# A nanobody against molybdenum cofactor guanylyltransferase

A proline, set in a loop rich in prolines and leucines, lay at the heart of the site this nanobody covered on molybdenum cofactor guanylyltransferase from Roseateles. Every structure here was computed, and every outcome reflects a prediction of interface quality rather than a measurement.

Target sequence: MRATALILCGGRATRMGGVDKPLQPFQGRALVHHVIERIAPQTGGRILISANRHLDDYRRLGHPVLPDPLPDFPGPLAGILAGLTALADARTASGPRLTDASDADGASPVDRGPDDRPPGDHSAGDRGPGDGNDRVGTDWLLVVGGDCPWLPTDLLDRLAAGLAPDHSAAMALGREAPGEPLRPQPLASLIHVRHRAGLAAALDAGERRVEGWLRSLPLARVAFDRPADERAFANINDRSELERLERLDRG

Starting nanobody: QVQLQESGGGLVQAGGSLRLSCAASRSISSAIQENWYRQPPGMQRELVATILGEDITLYADSVKGRFTISRDRARNTVYLQMNSLKPEDTGVYYCNADRLNAAAFKLYEYWGQGTQVTVSS

Predicted complex (target, then binder):
Amino acid sequence: MRATALILCGGRATRMGGVDKPLQPFQGRALVHHVIERIAPQTGGRILISANRHLDDYRRLGHPVLPDPLPDFPGPLAGILAGLTALADARTASGPRLTDASDADGASPVDRGPDDRPPGDHSAGDRGPGDGNDRVGTDWLLVVGGDCPWLPTDLLDRLAAGLAPDHSAAMALGREAPGEPLRPQPLASLIHVRHRAGLAAALDAGERRVEGWLRSLPLARVAFDRPADERAFANINDRSELERLERLDRG
Amino acid sequence: QVQLQESGGGLVQAGGSLRLSCAASRSISSAIQENWYRQPPGMQRELVATILGEDITLYADSVKGRFTISRDRARNTVYLQMNSLKPEDTGVYYCNADRLNAAAFKLYEYWGQGTQVTVSS
């Protein structure tokens, strides 16, 4: 299975002393950095970051940052819609004339208000690597939270293996602490790009919850019930949970 | 290089209409998002309308039903039709486009310089 990852870094910016949780340090680096290290090998480095604040900090991680397309829209579904749209447009934009690499691009476009910084990415792009069918033609978005440093290194493979032929989405079931029951993990999910238009309609109709929307789809539920999965979906709700996880990781 | 230029701003009475244009110097046919932002006096810039990909339009609640975003591909131009204008719609309006280069997997942002809209009571 080929996929592009979407790392959801939007949310309430004030929960950890006025900064975004994915930017909080964990073992000397931001939580989101650890998520990227777990996910990047699974997607061949194709990662999109969804964020609404601190965009320059997220851009320094070296991956495209997509702001929500609706500023008044609480919750992660707007970020997922932006990610599905990026996938849909990449599929239709394949070919040399549609890439920025064919332009005489010696510098990024730079045009901003007071809060914006120019993107640091000036590369002309390399159109040559790979055989092309995996890079441009990915039909699946792997959605993960930016604050889960122990996500399974086989998350994509296990979600994909759970799909029946008539499924077009998968969601992990995982424990949030050792010994707890398996629970839906909507921010560990795999979504086919065909659901872009349906998600837009669901948002317009008032849907805000990822799990609620996923349940409306042909959805596989995939158990992550191995011993190695026991901490994979730990629920980090405050600074004390983060410090507890940091102590465990040092061991 | 793509350059964006806004036009159509100005002074208008409350209840009136304006149409903003955002002309691109060349096609951005692979843009994943084409946006209008506004910056009210003394406030932060806010997104008011967007076209996602080919066909999805989305609006901030404060403008929904009054503003319409549209695109003319032949003219490389994105429009914002603003009806039933209120004094709180006053601000500098910026257009923006985000383009994902599929081969390099890199995002490029293009911004206009802004056009002033002033709605008097």

Numbering runs sequentially along each chain, with no antibody scheme. The proline was the target's Pro69, touched by the binder's Gln33, Leu47, Thr50, Leu52 and Leu58. CDR2 also met neighbouring target helices, while CDR3 reached the strands bearing Thr4, Ile47 and Leu48. Each round's substitutions were made in the best nanobody so far, the working design, and judged against it.

## Round 1: Tyr59Leu and Tyr108Phe

The binder's Tyr59, in CDR2, only grazed target Leu70, and its Tyr108, in CDR3, had no steady partner. Predicted binding was essentially unchanged, so the starting design stayed. Leu59 still brushed Leu70, and Phe108 settled against target Ala104. Neither tyrosine hydroxyl seemed to matter much.

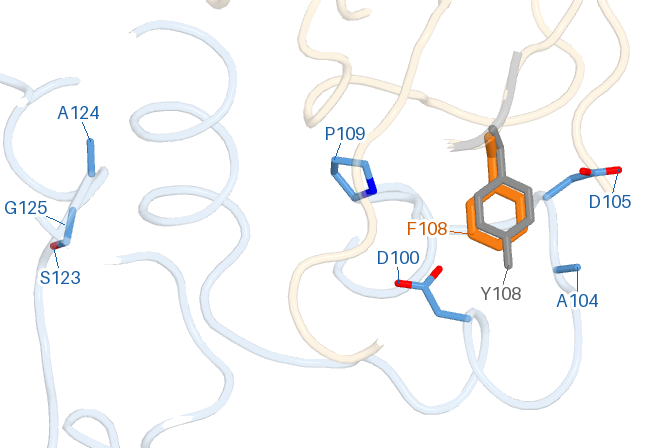
Tyr108Phe near target Ala104 and Asp105, with the old side chain gray, the new one orange and target residues blue. Each close-up shows one of several predicted models, with close polar atoms joined by dashes; the description keeps to bonds found in a majority of the models.

## Round 2: Leu58Val and Glu109Asp

In CDR2, Leu58 rested on the target's Pro69 and Leu70; in CDR3, Glu109 formed a salt bridge with target Arg59. With both shortened, the modelled interaction got weaker, and the pair was dropped. Val58 held only Leu70, and Asp109 had no steady contact. The pose shifted, also breaking the salt bridge from binder Lys64 to target Asp204. Each new side chain probably lacked the necessary reach.

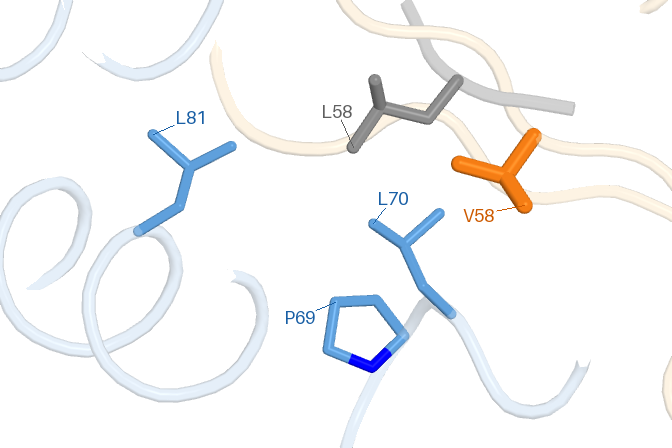
Leu58Val beside target Pro69, Leu70 and Leu81.

## Round 3: Ile56Leu and Ala103Pro

Ile56 of CDR2 lay against Arg196 and Ala200 on a target helix, whereas Ala103 of CDR3 made no lasting contact. This variant was predicted to bind more weakly and was set aside. Leu56 kept Ala200 but lost Arg196, and Pro103 merely skimmed target Arg97. Either the altered branching at 56 or a stiffened CDR3 backbone could have been responsible.

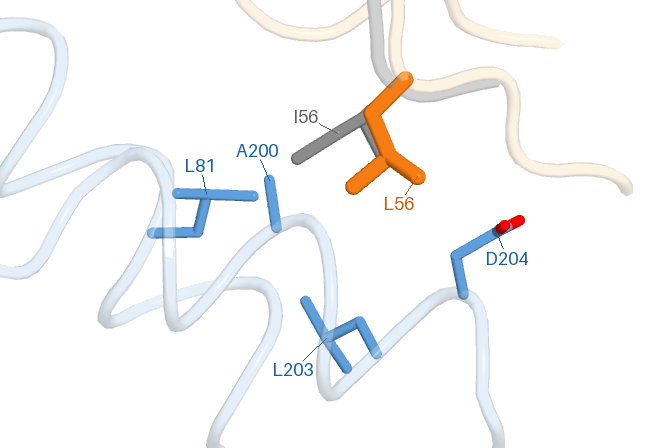
Ile56Leu near target Leu81, Ala200, Leu203 and Asp204, with the old binder laid onto the new pose.

## Round 4: Asp55Gly and Arg99Tyr

The CDR2 residue Asp55 was salt-bridged to target Arg196, and the CDR3 residue Arg99 lightly touched target Leu98. The modelled interaction became far weaker, and neither substitution was kept. The variant could not be placed reliably, leaving no new contacts to interpret. Losing the charge pair was one plausible cause, but glycine could also have loosened CDR2, or tyrosine fitted poorly.

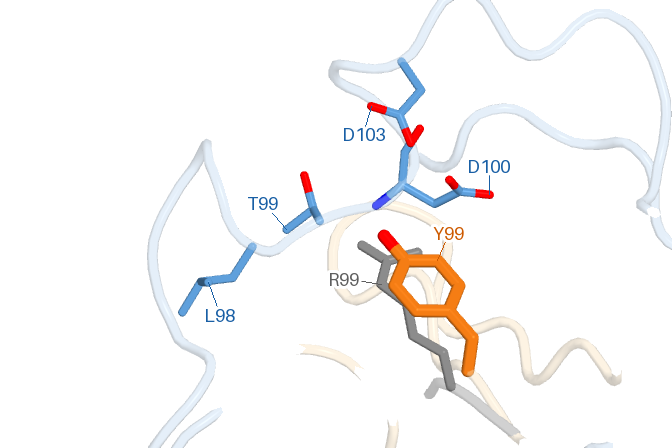
Arg99Tyr near target Leu98, Thr99, Asp100 and Asp103, with the variant laid onto the earlier design's pose.

## Round 5: Ile56Leu and Leu107Gly

The change at Ile56, neighbour of target Arg196 and Ala200, recurred, now with removal of the CDR3 side chain that covered target Leu66. Predicted binding fell steeply, and the working design stood. Leu56 touched the target's Leu81 and Ala200, while Gly107 scarcely reached its Pro64. Since this loss exceeded that of round 3, the missing hydrophobic cover and added flexibility at 107 were the likelier culprits.

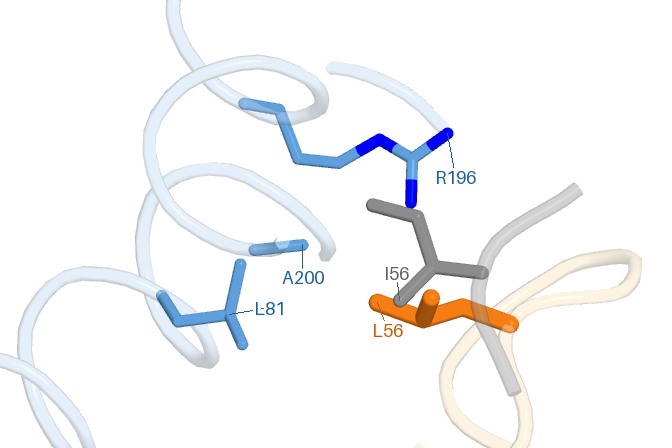
Ile56Leu among target Leu81, Arg196 and Ala200.

## Round 6: Arg99Ala and Phe105Glu

Both substitutions fell in CDR3, where Arg99 grazed target Leu98 and Phe105 nestled among the target's Thr4, Arg46, Ile47, Leu48 and Pro64. The pair was predicted to bind more weakly and was discarded. Ala99 had no steady partner, and Glu105 retained only a glancing touch on Pro64. A carboxylate was probably a poor replacement for a ring on this largely nonpolar patch, even with Arg46 nearby.

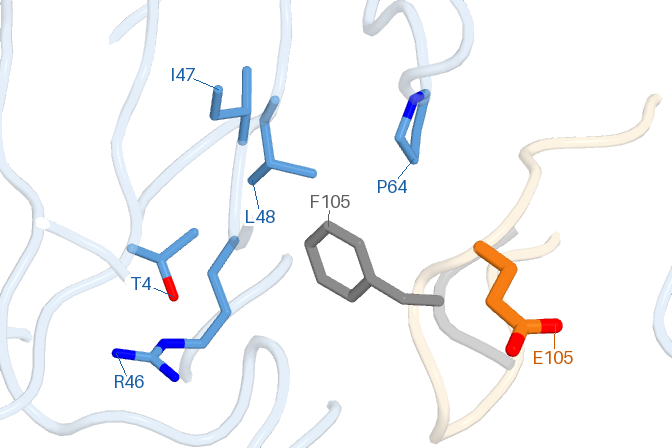
Phe105Glu beside target Thr4, Arg46, Ile47, Leu48 and Pro64.

## Round 7: Asp55Tyr and Phe105Val

Here the binder exchanged both its salt-bridge partner for target Arg196 and the ring lying on the target's strands. A much weaker modelled interaction followed, with no trustworthy pose, and the variant went no further. Valine may have been too small for the patch. However, both variants lacking Asp55 had now failed to settle, which suggested a role for that residue without isolating it.

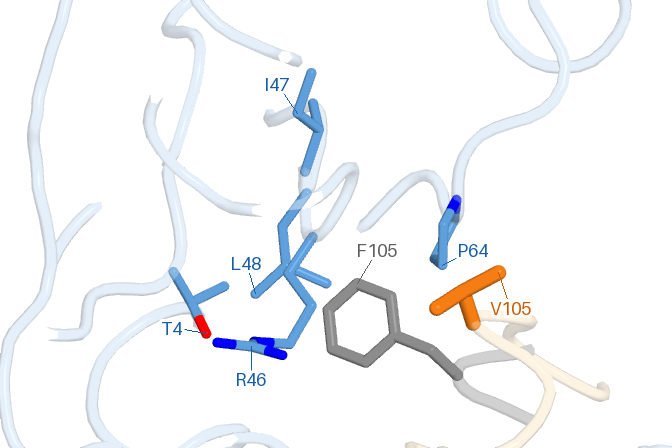
Phe105Val near target Thr4, Arg46, Ile47, Leu48 and Pro64, with the variant laid onto the earlier design's pose.

## Round 8: Asp98Leu and Tyr108Arg

Within CDR3, Asp98 just brushed target Pro67, and Tyr108 had no steady contact. The variant was predicted to bind more tightly and became the working design. Leu98 now pressed against Pro67, and a shift in pose brought the framework's Ala60 onto target Pro71. Leucine plausibly suited the nonpolar proline ring better than a charged group had. Arg108 found no stable partner, although a longer-range attraction to the target's aspartates could not be excluded.

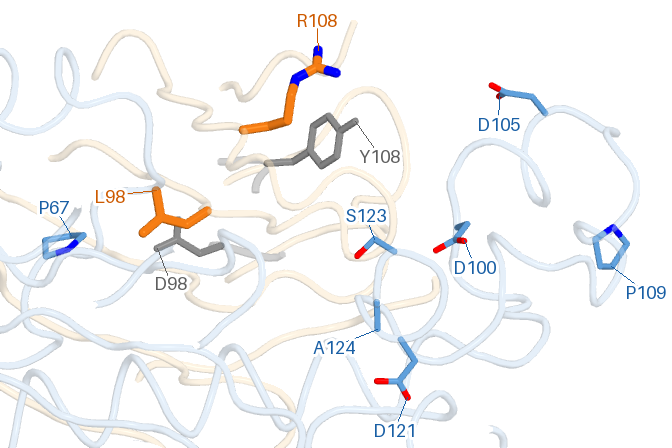
Tyr108Arg and Asp98Leu, with target Pro67, Asp100, Asp105 and Asp121.

## Round 9: Ile32Val and Ile56Trp

Ile32 of CDR1 sat on the target's Ala86 and Asp89, and Ile56 on its Arg196 and Ala200. The modelled interaction weakened, so the round 8 design remained. Val32 touched target Thr85 and Ala86. Trp56 reached the target's Phe73, Ala78, Leu81, Ala200 and Leu203 and hydrogen-bonded to its Asp204. Yet binder Leu52 left Pro69 and Thr85, and binder Leu47 left Pro71. The bulky indole may have won its contacts by levering the nanobody off the central loop.

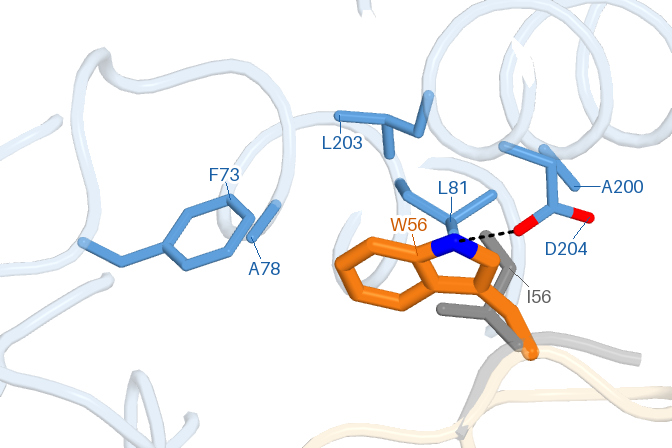
Ile56Trp among target Phe73, Ala78, Leu81, Ala200, Leu203 and Asp204, with the old binder laid onto the new pose.

## Round 10: Leu58Tyr and Leu100Phe

Two binder leucines became aromatic: Leu58, on target Pro69 and Leu70, and Leu100 of CDR3, on target Pro64. The modelled interaction got stronger, and both substitutions were carried forward. Tyr58 spanned the target's Leu70 and Leu81, and Phe100 its Leu48 and Ala86, though binder Leu47 slipped off Pro69. Each ring linked a helix to a neighbouring loop or strand, probably burying more nonpolar surface. Their separate contributions remained unknown.

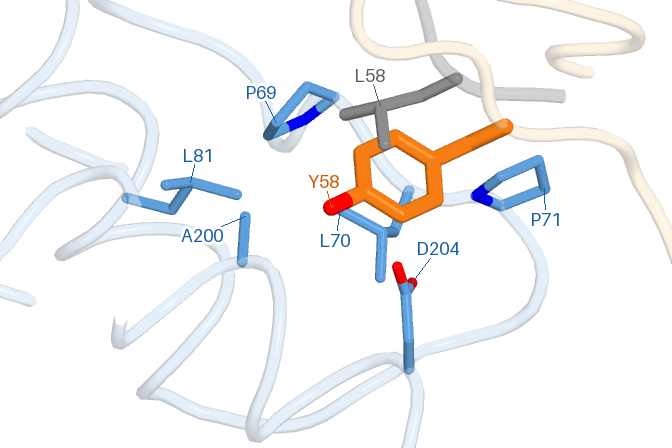
Leu58Tyr beside target Pro69, Leu70, Pro71 and Leu81.

## Round 11: Glu54Arg and Ala103Asp

Neither Glu54 of CDR2 nor Ala103 of CDR3 held a steady contact in the working design. The substitutions made no real difference to predicted binding and were not adopted. Arg54 and Asp103 were equally unengaged, which probably explained why changes of charge were tolerated there.

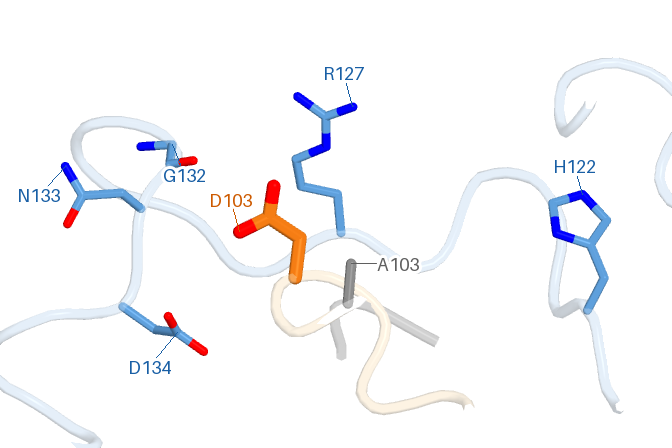
Ala103Asp near target His122, Arg127, Asn133 and Asp134.

## Round 12: Asn101Asp and Ala102Ile

In CDR3, Asn101 had no regular partner, and Ala102 rested on target Ala90. This variant was predicted to bind far more weakly and was abandoned. Asp101 stayed unpaired, while Ile102 added target Val136 to Ala90. Elsewhere, binder Thr50 lost a hydrogen bond to the Pro69 backbone, Tyr58 lost target Leu81, and Ala60 lost target Pro71. Extra bulk at 102 may have displaced the binder, though the new charge could also have contributed.

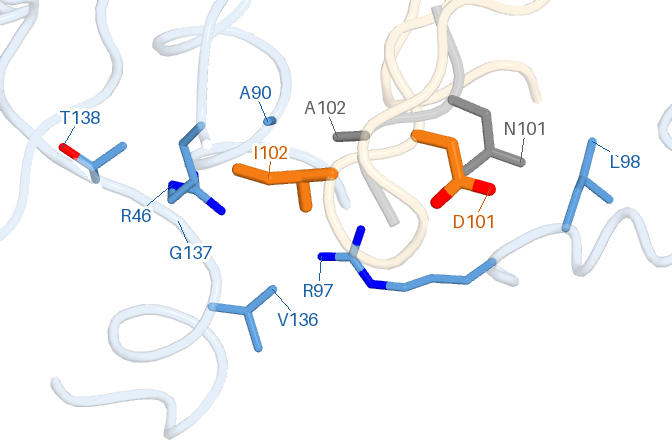
Ala102Ile and Asn101Asp, with target Arg46, Ala90, Arg97 and Val136.

## Round 13: Leu107Met and Glu109Lys

The binder's Leu107 covered target Pro64 and Leu66, and its Glu109 paired with target Arg59. Predicted binding dropped sharply, leaving the round 10 design in place. Met107 preserved both contacts, but Lys109 put a positive charge beside Arg59. The hydrogen bonds from binder Gln33 and Thr50 to the target loop's backbone also disappeared. Repulsion in place of a salt bridge was the most natural explanation.

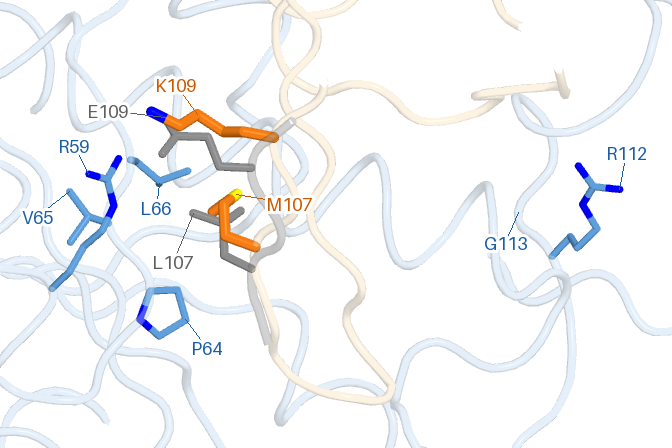
Leu107Met and Glu109Lys, with target Arg59, Pro64, Val65 and Leu66.

## Round 14: Lys106His and Glu109Asp

Lys106 of CDR3 had no steady contact, while Glu109 still held target Arg59. The modelled interaction got much weaker, and the pair was rejected. Neither His106 nor Asp109 engaged the target, and binder Gln33 lost its hydrogen bond to the Pro67 backbone. As in round 2, aspartate had the same charge but apparently too little length.

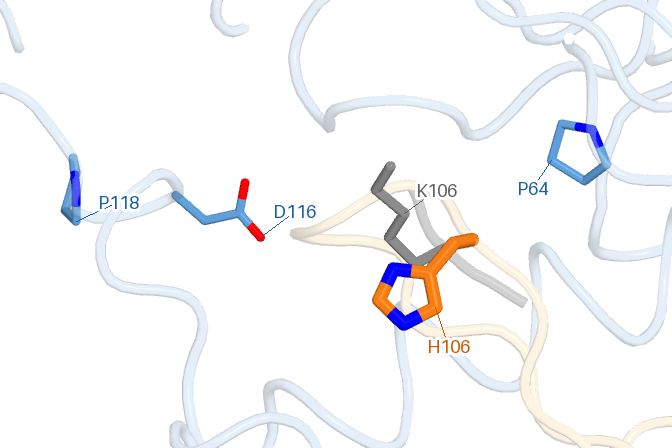
Lys106His near target Pro64, Asp116 and Pro118.

## What this target wants from a binder

The best design was that of round 10, carrying Leu58Tyr, Asp98Leu, Leu100Phe and Tyr108Arg. It had a confidently modelled interface and was predicted to bind far more tightly than the starting nanobody.

Final nanobody: QVQLQESGGGLVQAGGSLRLSCAASRSISSAIQENWYRQPPGMQRELVATILGEDITYYADSVKGRFTISRDRARNTVYLQMNSLKPEDTGVYYCNALRFNAAAFKLREYWGQGTQVTVSS

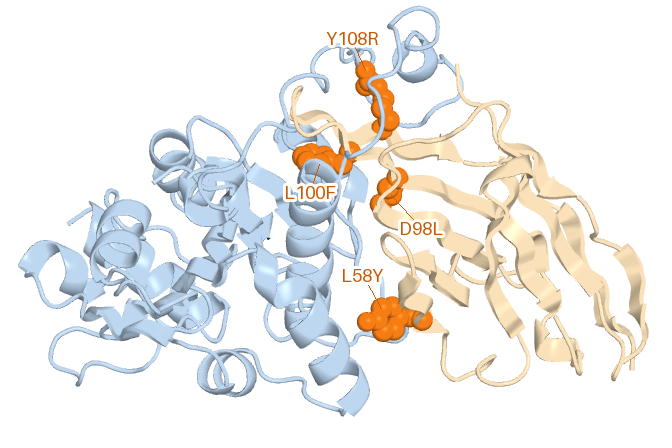
The whole final complex, with the target pale blue, the binder pale orange and side chains that differ from the start as orange spheres.

Because substitutions came in pairs, every single-position preference was an inference. The predictions favored nonpolar cover along the target's proline-rich loop, from binder Leu52 on Pro69, Leu98 on Pro67 and Leu107 on Pro64 and Leu66, with Gln33 and Thr50 hydrogen-bonding to that loop's backbone. They favored aromatic rings at binder positions 58, 100 and 105, and a glutamate at 109 long enough to reach target Arg59.

They also favored keeping the binder's Ile56, a small residue at 102, Arg99, which ended up paired with target Asp105, and Asp55, although its salt bridge was absent from the final model. Binder positions 54, 59 and 108 looked more permissive. What the predictions disfavored was shrinking the hydrophobic anchors, placing positive charge beside target Arg59, and adding bulk that gained local contacts at the expense of the grip on the Pro69 loop.